# Nanobody variants against 7,8-dihydroneopterin aldolase

The target was 7,8-dihydroneopterin aldolase from Candidatus Peregrinibacteria.

Target sequence: MSDLLTITDLELWTHIGVPKEERETEQRILVTVEMEIDAKAAAKSDDVKKSVNYSDVTNDLKELAKKERKTIERFAEDVAQMILKKYKTTAVTVTVKKFAIPGARHVTLTIIRTK

Starting nanobody, numbered sequentially along the chain: EVQLVESGGGVVQPGGSLRLSCAASGFKSSLGMLYWYRQAAGIERELIASIISVAVINYVDSVKGRFTISRDNSENTMYLQMNSLRAEDTGLYYCARPGANAKLLFGKLLGATLYWGQGTLVTVSS

The predicted pose of the binder on its target:
Amino acid sequence: MSDLLTITDLELWTHIGVPKEERETEQRILVTVEMEIDAKAAAKSDDVKKSVNYSDVTNDLKELAKKERKTIERFAEDVAQMILKKYKTTAVTVTVKKFAIPGARHVTLTIIRTK
Amino acid sequence: EVQLVESGGGVVQPGGSLRLSCAASGFKSSLGMLYWYRQAAGIERELIASIISVAVINYVDSVKGRFTISRDNSENTMYLQMNSLRAEDTGLYYCARPGANAKLLFGKLLGATLYWGQGTLVTVSS
Repeated sequence: MSDLLTITDLELWTHIGVPKEERETEQRILVTVEMEIDAKAAAKSDDVKKSVNYSDVTNDLKELAKKERKTIERFAEDVAQMILKKYKTTAVTVTVKKFAIPGARHVTLTIIRTK
Repeated sequence: EVQLVESGGGVVQPGGSLRLSCAASGFKSSLGMLYWYRQAAGIERELIASIISVAVINYVDSVKGRFTISRDNSENTMYLQMNSLRAEDTGLYYCARPGANAKLLFGKLLGATLYWGQGTLVTVSS
């Protein structure tokens, strides 16, 4: 049995885009992560260290956003791999919303990765 | 083996309600993009509702406000609550889910194929 821990629509500012000019200024993106965890270990111990610390994940996402990238695919993949590597998670869904297309509400990428 | 099983279909009068279930088994993770499709006789399957992530839930216009897609991760089950049913809602209802490491960009599924259930029949008639 597994549970999901979710951070929804975290606002990040990052230099992202395929054209070089687009990367010269920060863009707002919204990042959602859904993390599959083994809830039995956390529930038995009532110990946050046996589970995923939301504040740490948020800070890690902000740190990742400092690096320039060309594509939201690269960003989402970096998020997924960081979470799977650093935290006790078995799977993660990453959604990135980017607002760079005139006339569109946003561009959305969702990826799912398992350990 | 990976399996999806729909249930909850039946005969209902116009204006009535039904709740469809889609039980998943054999998947490595409870995470996934989740889809409901329907197929009226003689017509191609149409996507009607999806949960892409907790932040991205979509409905086609014909069901908005009447149908609600949801999931219960602890039971690895997806639901479709159908209210205010109409005769044109009659058809086979299928759940679908992509395999591991799926990617959705611009509404297009990349790098994975969908797994399908067998369908559950909904008939709306007086």

All structures and binding effects described here were computed rather than measured.

## CDR3 and CDR1 contacts

K103T replaced a CDR3 lysine that lay against the target's Leu109 and Ile111. Here the substitution raised predicted binding, and it entered the baseline, the best design so far and the parent of the next variant. Thr103 kept the Ile111 contact, gave up Leu109 and hydrogen-bonded to target Arg113, while binder Asn101 gained a bond to target Thr114. Threonine favors an extended backbone, which may suit a stretch of CDR3 that pairs with a target strand.

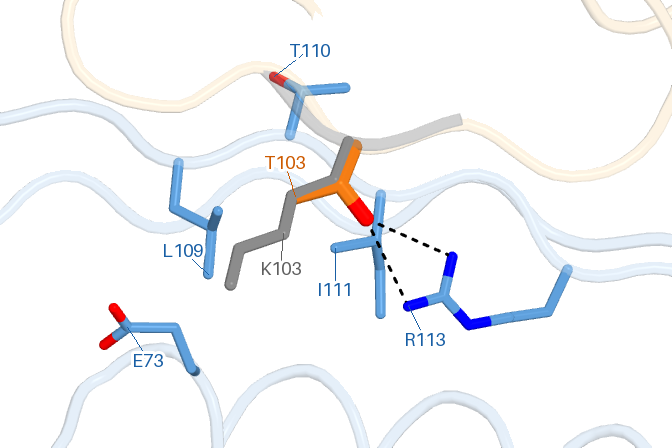
K103T, with the old side chain in gray, the new one in orange, and target residues including Leu109, Ile111 and Arg113 in blue. The close-ups each come from a single predicted structure, whose polar contacts are dashed; the text follows the consensus of the predictions, so the two can differ.

L31W enlarged a CDR1 leucine nestled among the target's Leu4, Glu34, Glu36, Ala91 and Val92. This variant was predicted to bind the target worse, so leucine stayed. Trp31 hydrogen-bonded to the backbone of target Ser2 but left Ala91 and Val92, and binder Ser30 and Ser53 lost hydrogen bonds. The indole probably could not settle where leucine had.

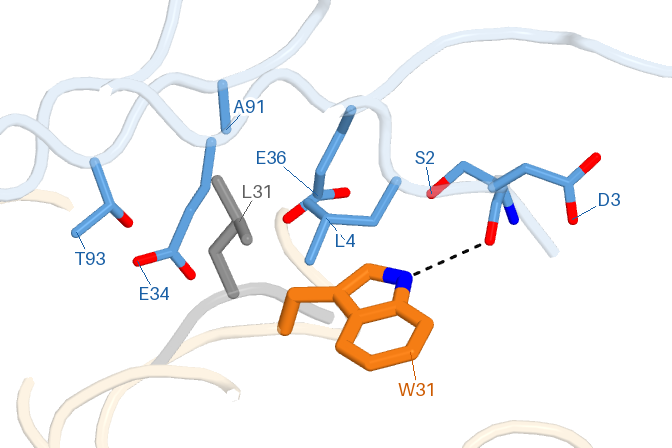
L31W beside target Ser2, Leu4, Glu36 and Ala91.

## CDR2 and CDR3 along the target's strands

V56W put tryptophan in place of a CDR2 valine that only grazed the target's Thr95, Lys97 and Thr108. In the prediction it fell far short of the baseline and was dropped. No reliable bound structure emerged, so the contacts cannot explain the loss, though there may be too little room for so large a ring.

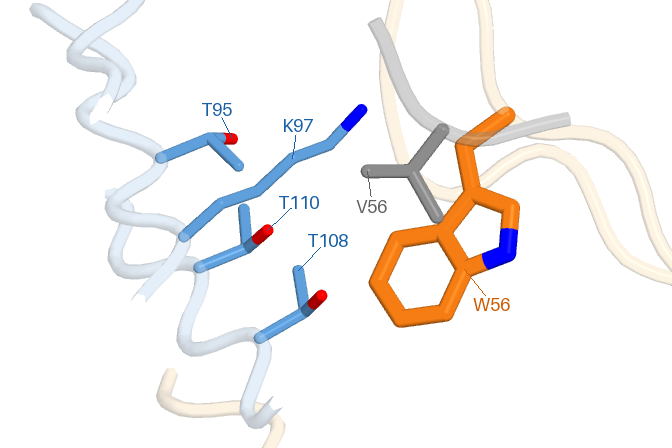
V56W near target Thr95, Lys97, Thr108 and Thr110.

F106N exchanged a CDR3 phenylalanine resting on target Val107 for a small amide. Versus the baseline, the variant was predicted to be about as good a binder, and it was not carried forward. Asn106 bonded to the backbone of target Thr108 through both its backbone and its side chain. That gain may have been offset elsewhere, as binder Ala55 and Thr103 lost their bonds to target Lys97 and Arg113, respectively.

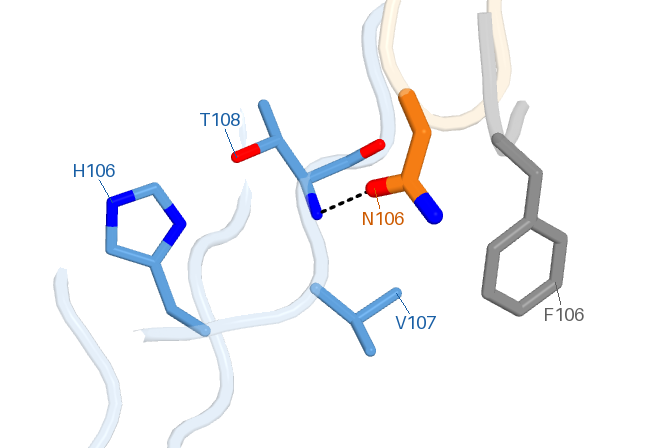
F106N with target His106, Val107 and Thr108.

L105K introduced a positive charge where a CDR3 leucine touched the target's Glu73 and Leu109. The variant showed essentially unchanged computed binding, and leucine was retained. Lys105 preserved those contacts and added a salt bridge with Glu73. Such a pair often earns little more than the cost of shedding water, which could explain the tie.

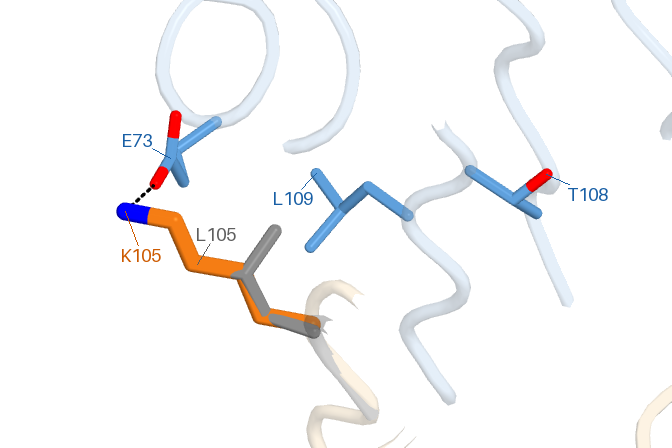
L105K alongside target Glu73, Thr108 and Leu109.

A55M lengthened a CDR2 alanine that touched target Thr32 and hydrogen-bonded through its backbone to target Lys97. Here the substitution sharply lowered predicted binding and was set aside. Met55 lost both partners and lay against target Thr8 instead, while binder Ile52 and Ser53 lost their contacts with target Thr110 and Thr95. The long side chain seems to have unseated CDR2.

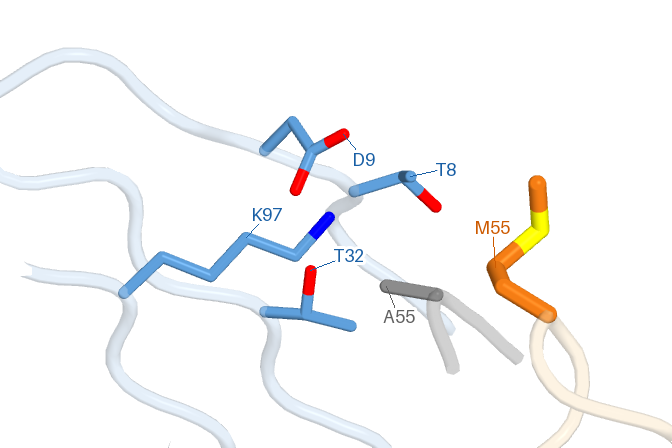
A55M among target Thr8, Asp9, Thr32 and Lys97.

N101Y replaced a CDR3 asparagine that leaned on target Arg113 and hydrogen-bonded to target Thr114. The modelled variant bound much worse, leaving the baseline as it was. It could not be placed on the target with confidence, so loss of the Thr114 bonds or a poor fit of the phenol is only a conjecture.

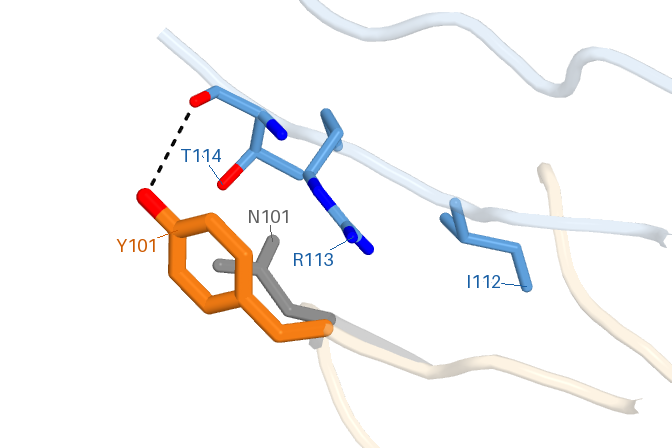
N101Y next to target Ile112, Arg113 and Thr114.

A55V gave binder Ala55, still in contact with target Thr32 and Lys97, a short branched side chain. It outperformed the baseline in predicted binding and was carried forward with K103T. Val55 lacked the backbone bond to Lys97 but fitted against the target's Thr32, Thr95 and Lys97 together. Taken with methionine's result, this suggests a shallow site that rewards compact bulk and cannot hold a long chain.

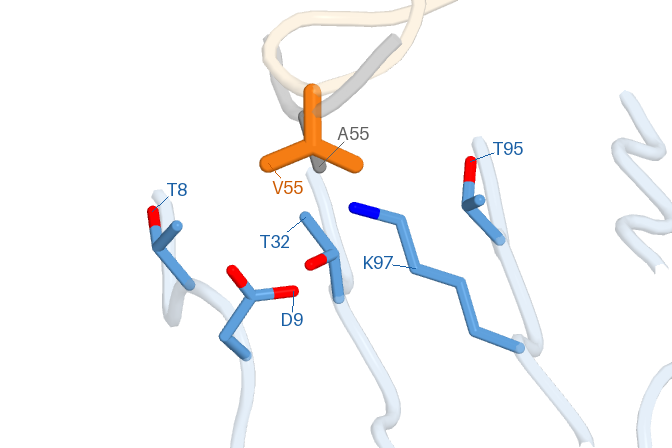
A55V with target Thr32, Thr95 and Lys97.

F106N was then made on the baseline containing Val55, where binder Phe106 still rested on target Val107. Versus that baseline, the variant was predicted to be the weaker binder, and phenylalanine stayed. Asn106 again bonded to the target's Thr108 backbone and this time kept touching Val107, while binder Leu105 lost contact with target Glu73. The contacts do not clearly explain the different outcomes, but the added hydrogen bonds brought no net benefit in either background.

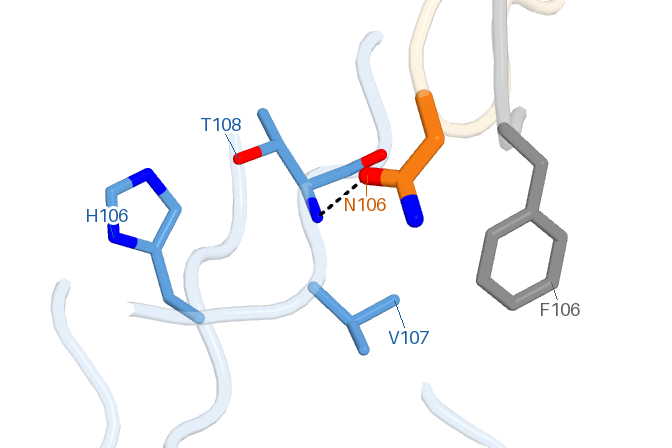
F106N beside target His106, Val107 and Thr108.

## CDR1 and CDR2 near the target's glutamates

L31I moved the branch point of the binder leucine that contacted the target's Leu4, Glu36, Ala91 and Val92. The variant showed poorer predicted binding and was not kept. Ile31 held all those partners and added target Ile112, although binder Leu105 parted from target Glu73. The local contacts do not account for the decline; leucine's shape may simply fit with less strain.

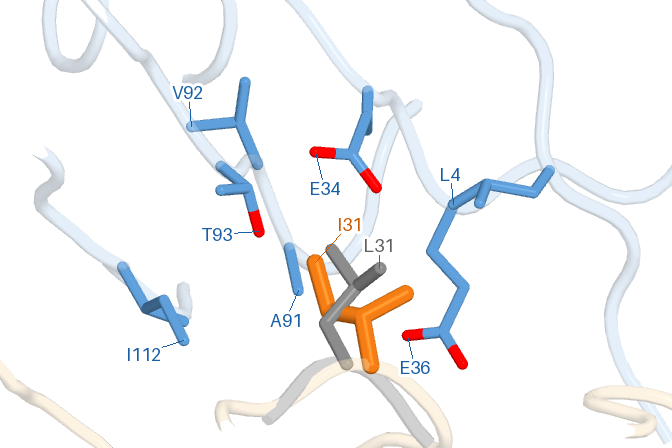
L31I amid target Leu4, Glu36, Ala91, Val92 and Ile112.

V54D placed an acid where a CDR2 valine lay against target Glu34 and bonded to it through the backbone. Here the substitution greatly reduced computed binding, so valine remained. Asp54 kept the backbone bond but brought its negative charge close to that of Glu34. Binder Ser53 and Val55 lost target Thr95, and binder Met33 lost target Thr110. Repulsion probably shifted the loop and disturbed its neighbors.

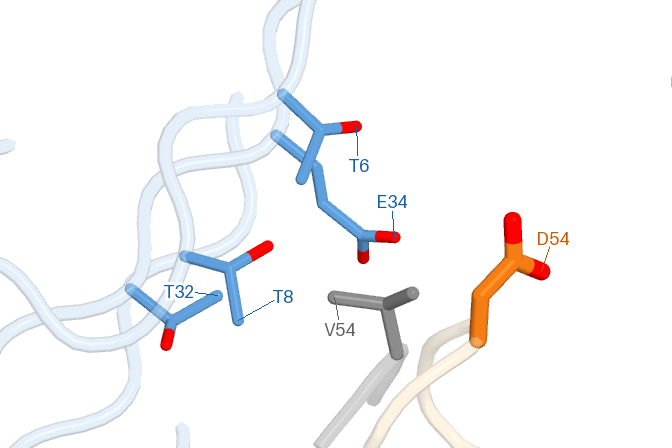
V54D near target Thr6, Thr32 and Glu34.

## CDR1 together with CDR3

G32L and L105Y were made together. Binder Gly32 only brushed target Ile112, while Leu105 touched target Glu73 and Leu109. The pair was predicted to bind the target worse, and neither substitution was kept. Tyr105 retained leucine's partners, and Leu32 found no stable contact. Binder Ser29 and Leu31 lost target Glu36, and Met33 lost target Thr110. Those losses suggest a distorted CDR1, but neither substitution was tested alone.

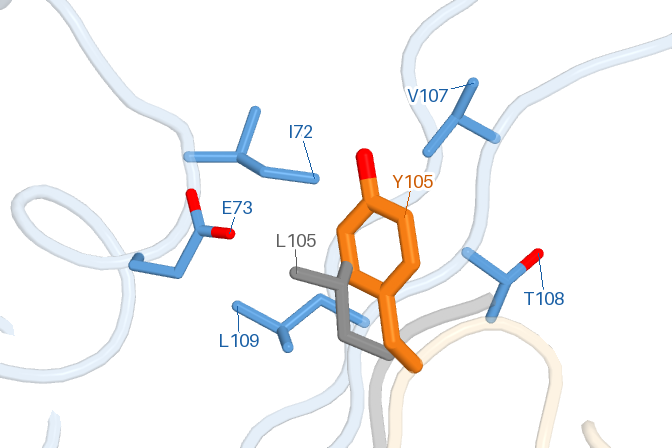
L105Y with target Ile72, Glu73 and Leu109.

L31Y and T103L changed both the leucine beside target Leu4, Glu36, Ala91 and Val92 and the threonine that touched target Ile111 and bonded to Arg113. In predicted binding, this set underperformed the baseline by a wide margin and was discarded. There was no trustworthy bound structure to inspect. Crowding by Tyr31 and loss of the Thr103 hydroxyl are both plausible causes and cannot be separated.

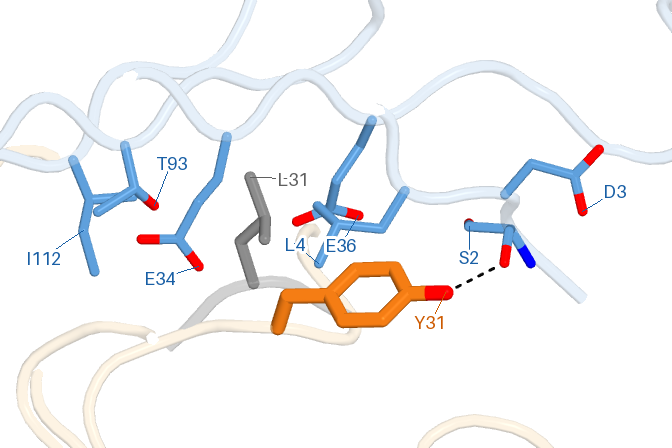
L31Y among target Ser2, Leu4, Glu34 and Glu36.

## CDR3 and the target's C-terminal strand

P98T replaced a CDR3 proline that had no lasting contact with the target. Versus the baseline, the variant was expected to be the stronger binder, and P98T joined K103T and A55V. Thr98 only skimmed target Ile112, but binder Ala102 now packed against that residue. Binder Asn101 lost its contact with target Arg113 and bonded to Thr114 only at that residue's backbone. The benefit was probably indirect, with removal of the rigid proline letting the loop settle differently.

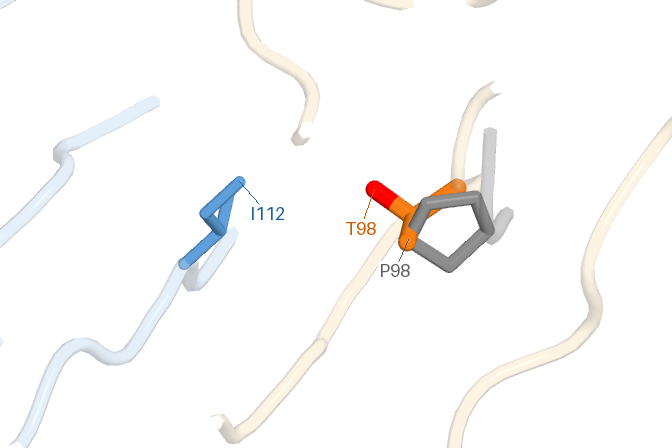
P98T near target Ile112.

A100V enlarged a CDR3 alanine lying against target Thr114. The variant showed about the same modelled binding, so alanine stayed. Val100 touched the same residue, and binder Leu31 picked up target Ile112. The extra methyl groups found no new partner, which may be why they made little difference.

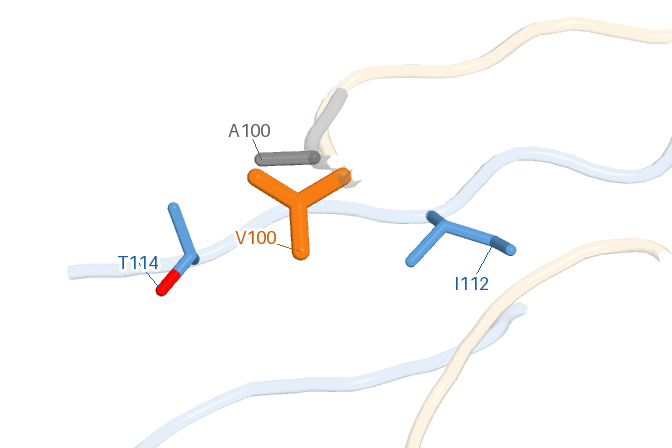
A100V beside target Ile112 and Thr114.

N101F and L104A were combined in CDR3. Binder Asn101 bonded to the backbone of target Thr114, and Leu104 paired backbone to backbone with target Thr110. Here the substitutions raised predicted binding, and both were kept. Phe101 lay against target Arg113, and Ala104 preserved the Thr110 pairing. Binder Phe106 gained a backbone bond with target Thr108 and Leu31 reached target Ile112, while Ala100 and Leu105 lost target Thr114 and Glu73, respectively.

An aromatic ring can stack favorably on arginine, and backbone pairing does not require a large side chain, but neither substitution can be credited alone. The similar N101Y had fared very poorly on an earlier baseline. The difference could lie in tyrosine's hydroxyl or in the surrounding changes, including Thr98 and Ala104.

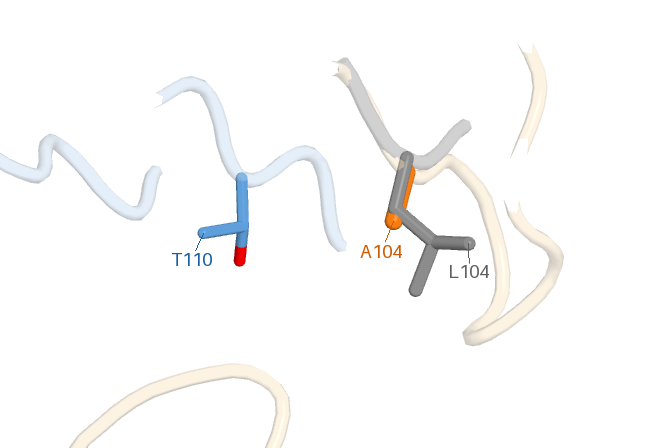
L104A with target Thr110.

## The whole interface

The best design carried A55V, P98T, N101F, K103T and L104A. It was predicted to bind far better than the starting nanobody, with a confidently modelled interface.

Final sequence: EVQLVESGGGVVQPGGSLRLSCAASGFKSSLGMLYWYRQAAGIERELIASIISVVVINYVDSVKGRFTISRDNSENTMYLQMNSLRAEDTGLYYCARTGAFATALFGKLLGATLYWGQGTLVTVSS

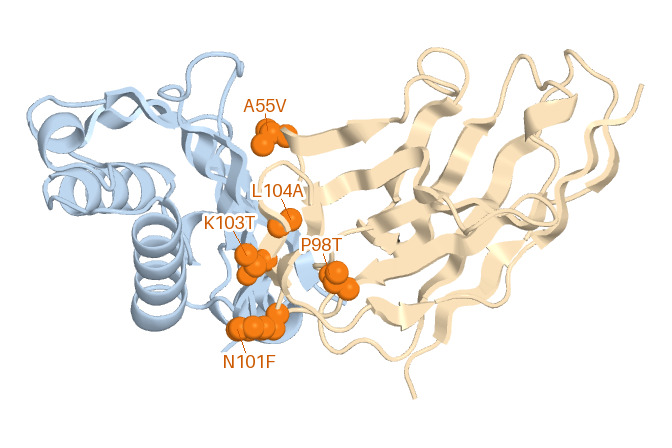
The final complex, with the target in pale blue, the binder in pale orange, and side chains that differ from the start as orange spheres.

The predictions favor a CDR3 that runs along the target's C-terminal strand, with the backbones of binder residues 102, 104 and 106 pairing with target Ile112, Thr110 and Thr108. On the binder, they favor threonine at 103 to reach target Arg113, threonine over proline at 98, and phenylalanine at 101 together with alanine at 104. Leu105 and Phe106 supply hydrophobic contact with target Leu109 and Val107; trading them for a salt bridge or extra hydrogen bonds gave no predicted gain.

In CDR1, the predictions favor Ser29 and Ser30 bonding to target Glu36, leucine at 31 beside target Leu4, Ala91 and Val92, and Met33 on target Thr110 and Ile112. In CDR2, they favor compact valines at 54 and 55, supported by Ile52 on target Thr110 and Ser53 bonding to target Thr95. The serines, Met33 and Ile52 were never varied, so their roles rest on modelled contacts alone. The computed results argue against a negative charge next to target Glu34, a long side chain at binder position 55, large aromatic rings at 31 or 56, and even isoleucine in place of Leu31.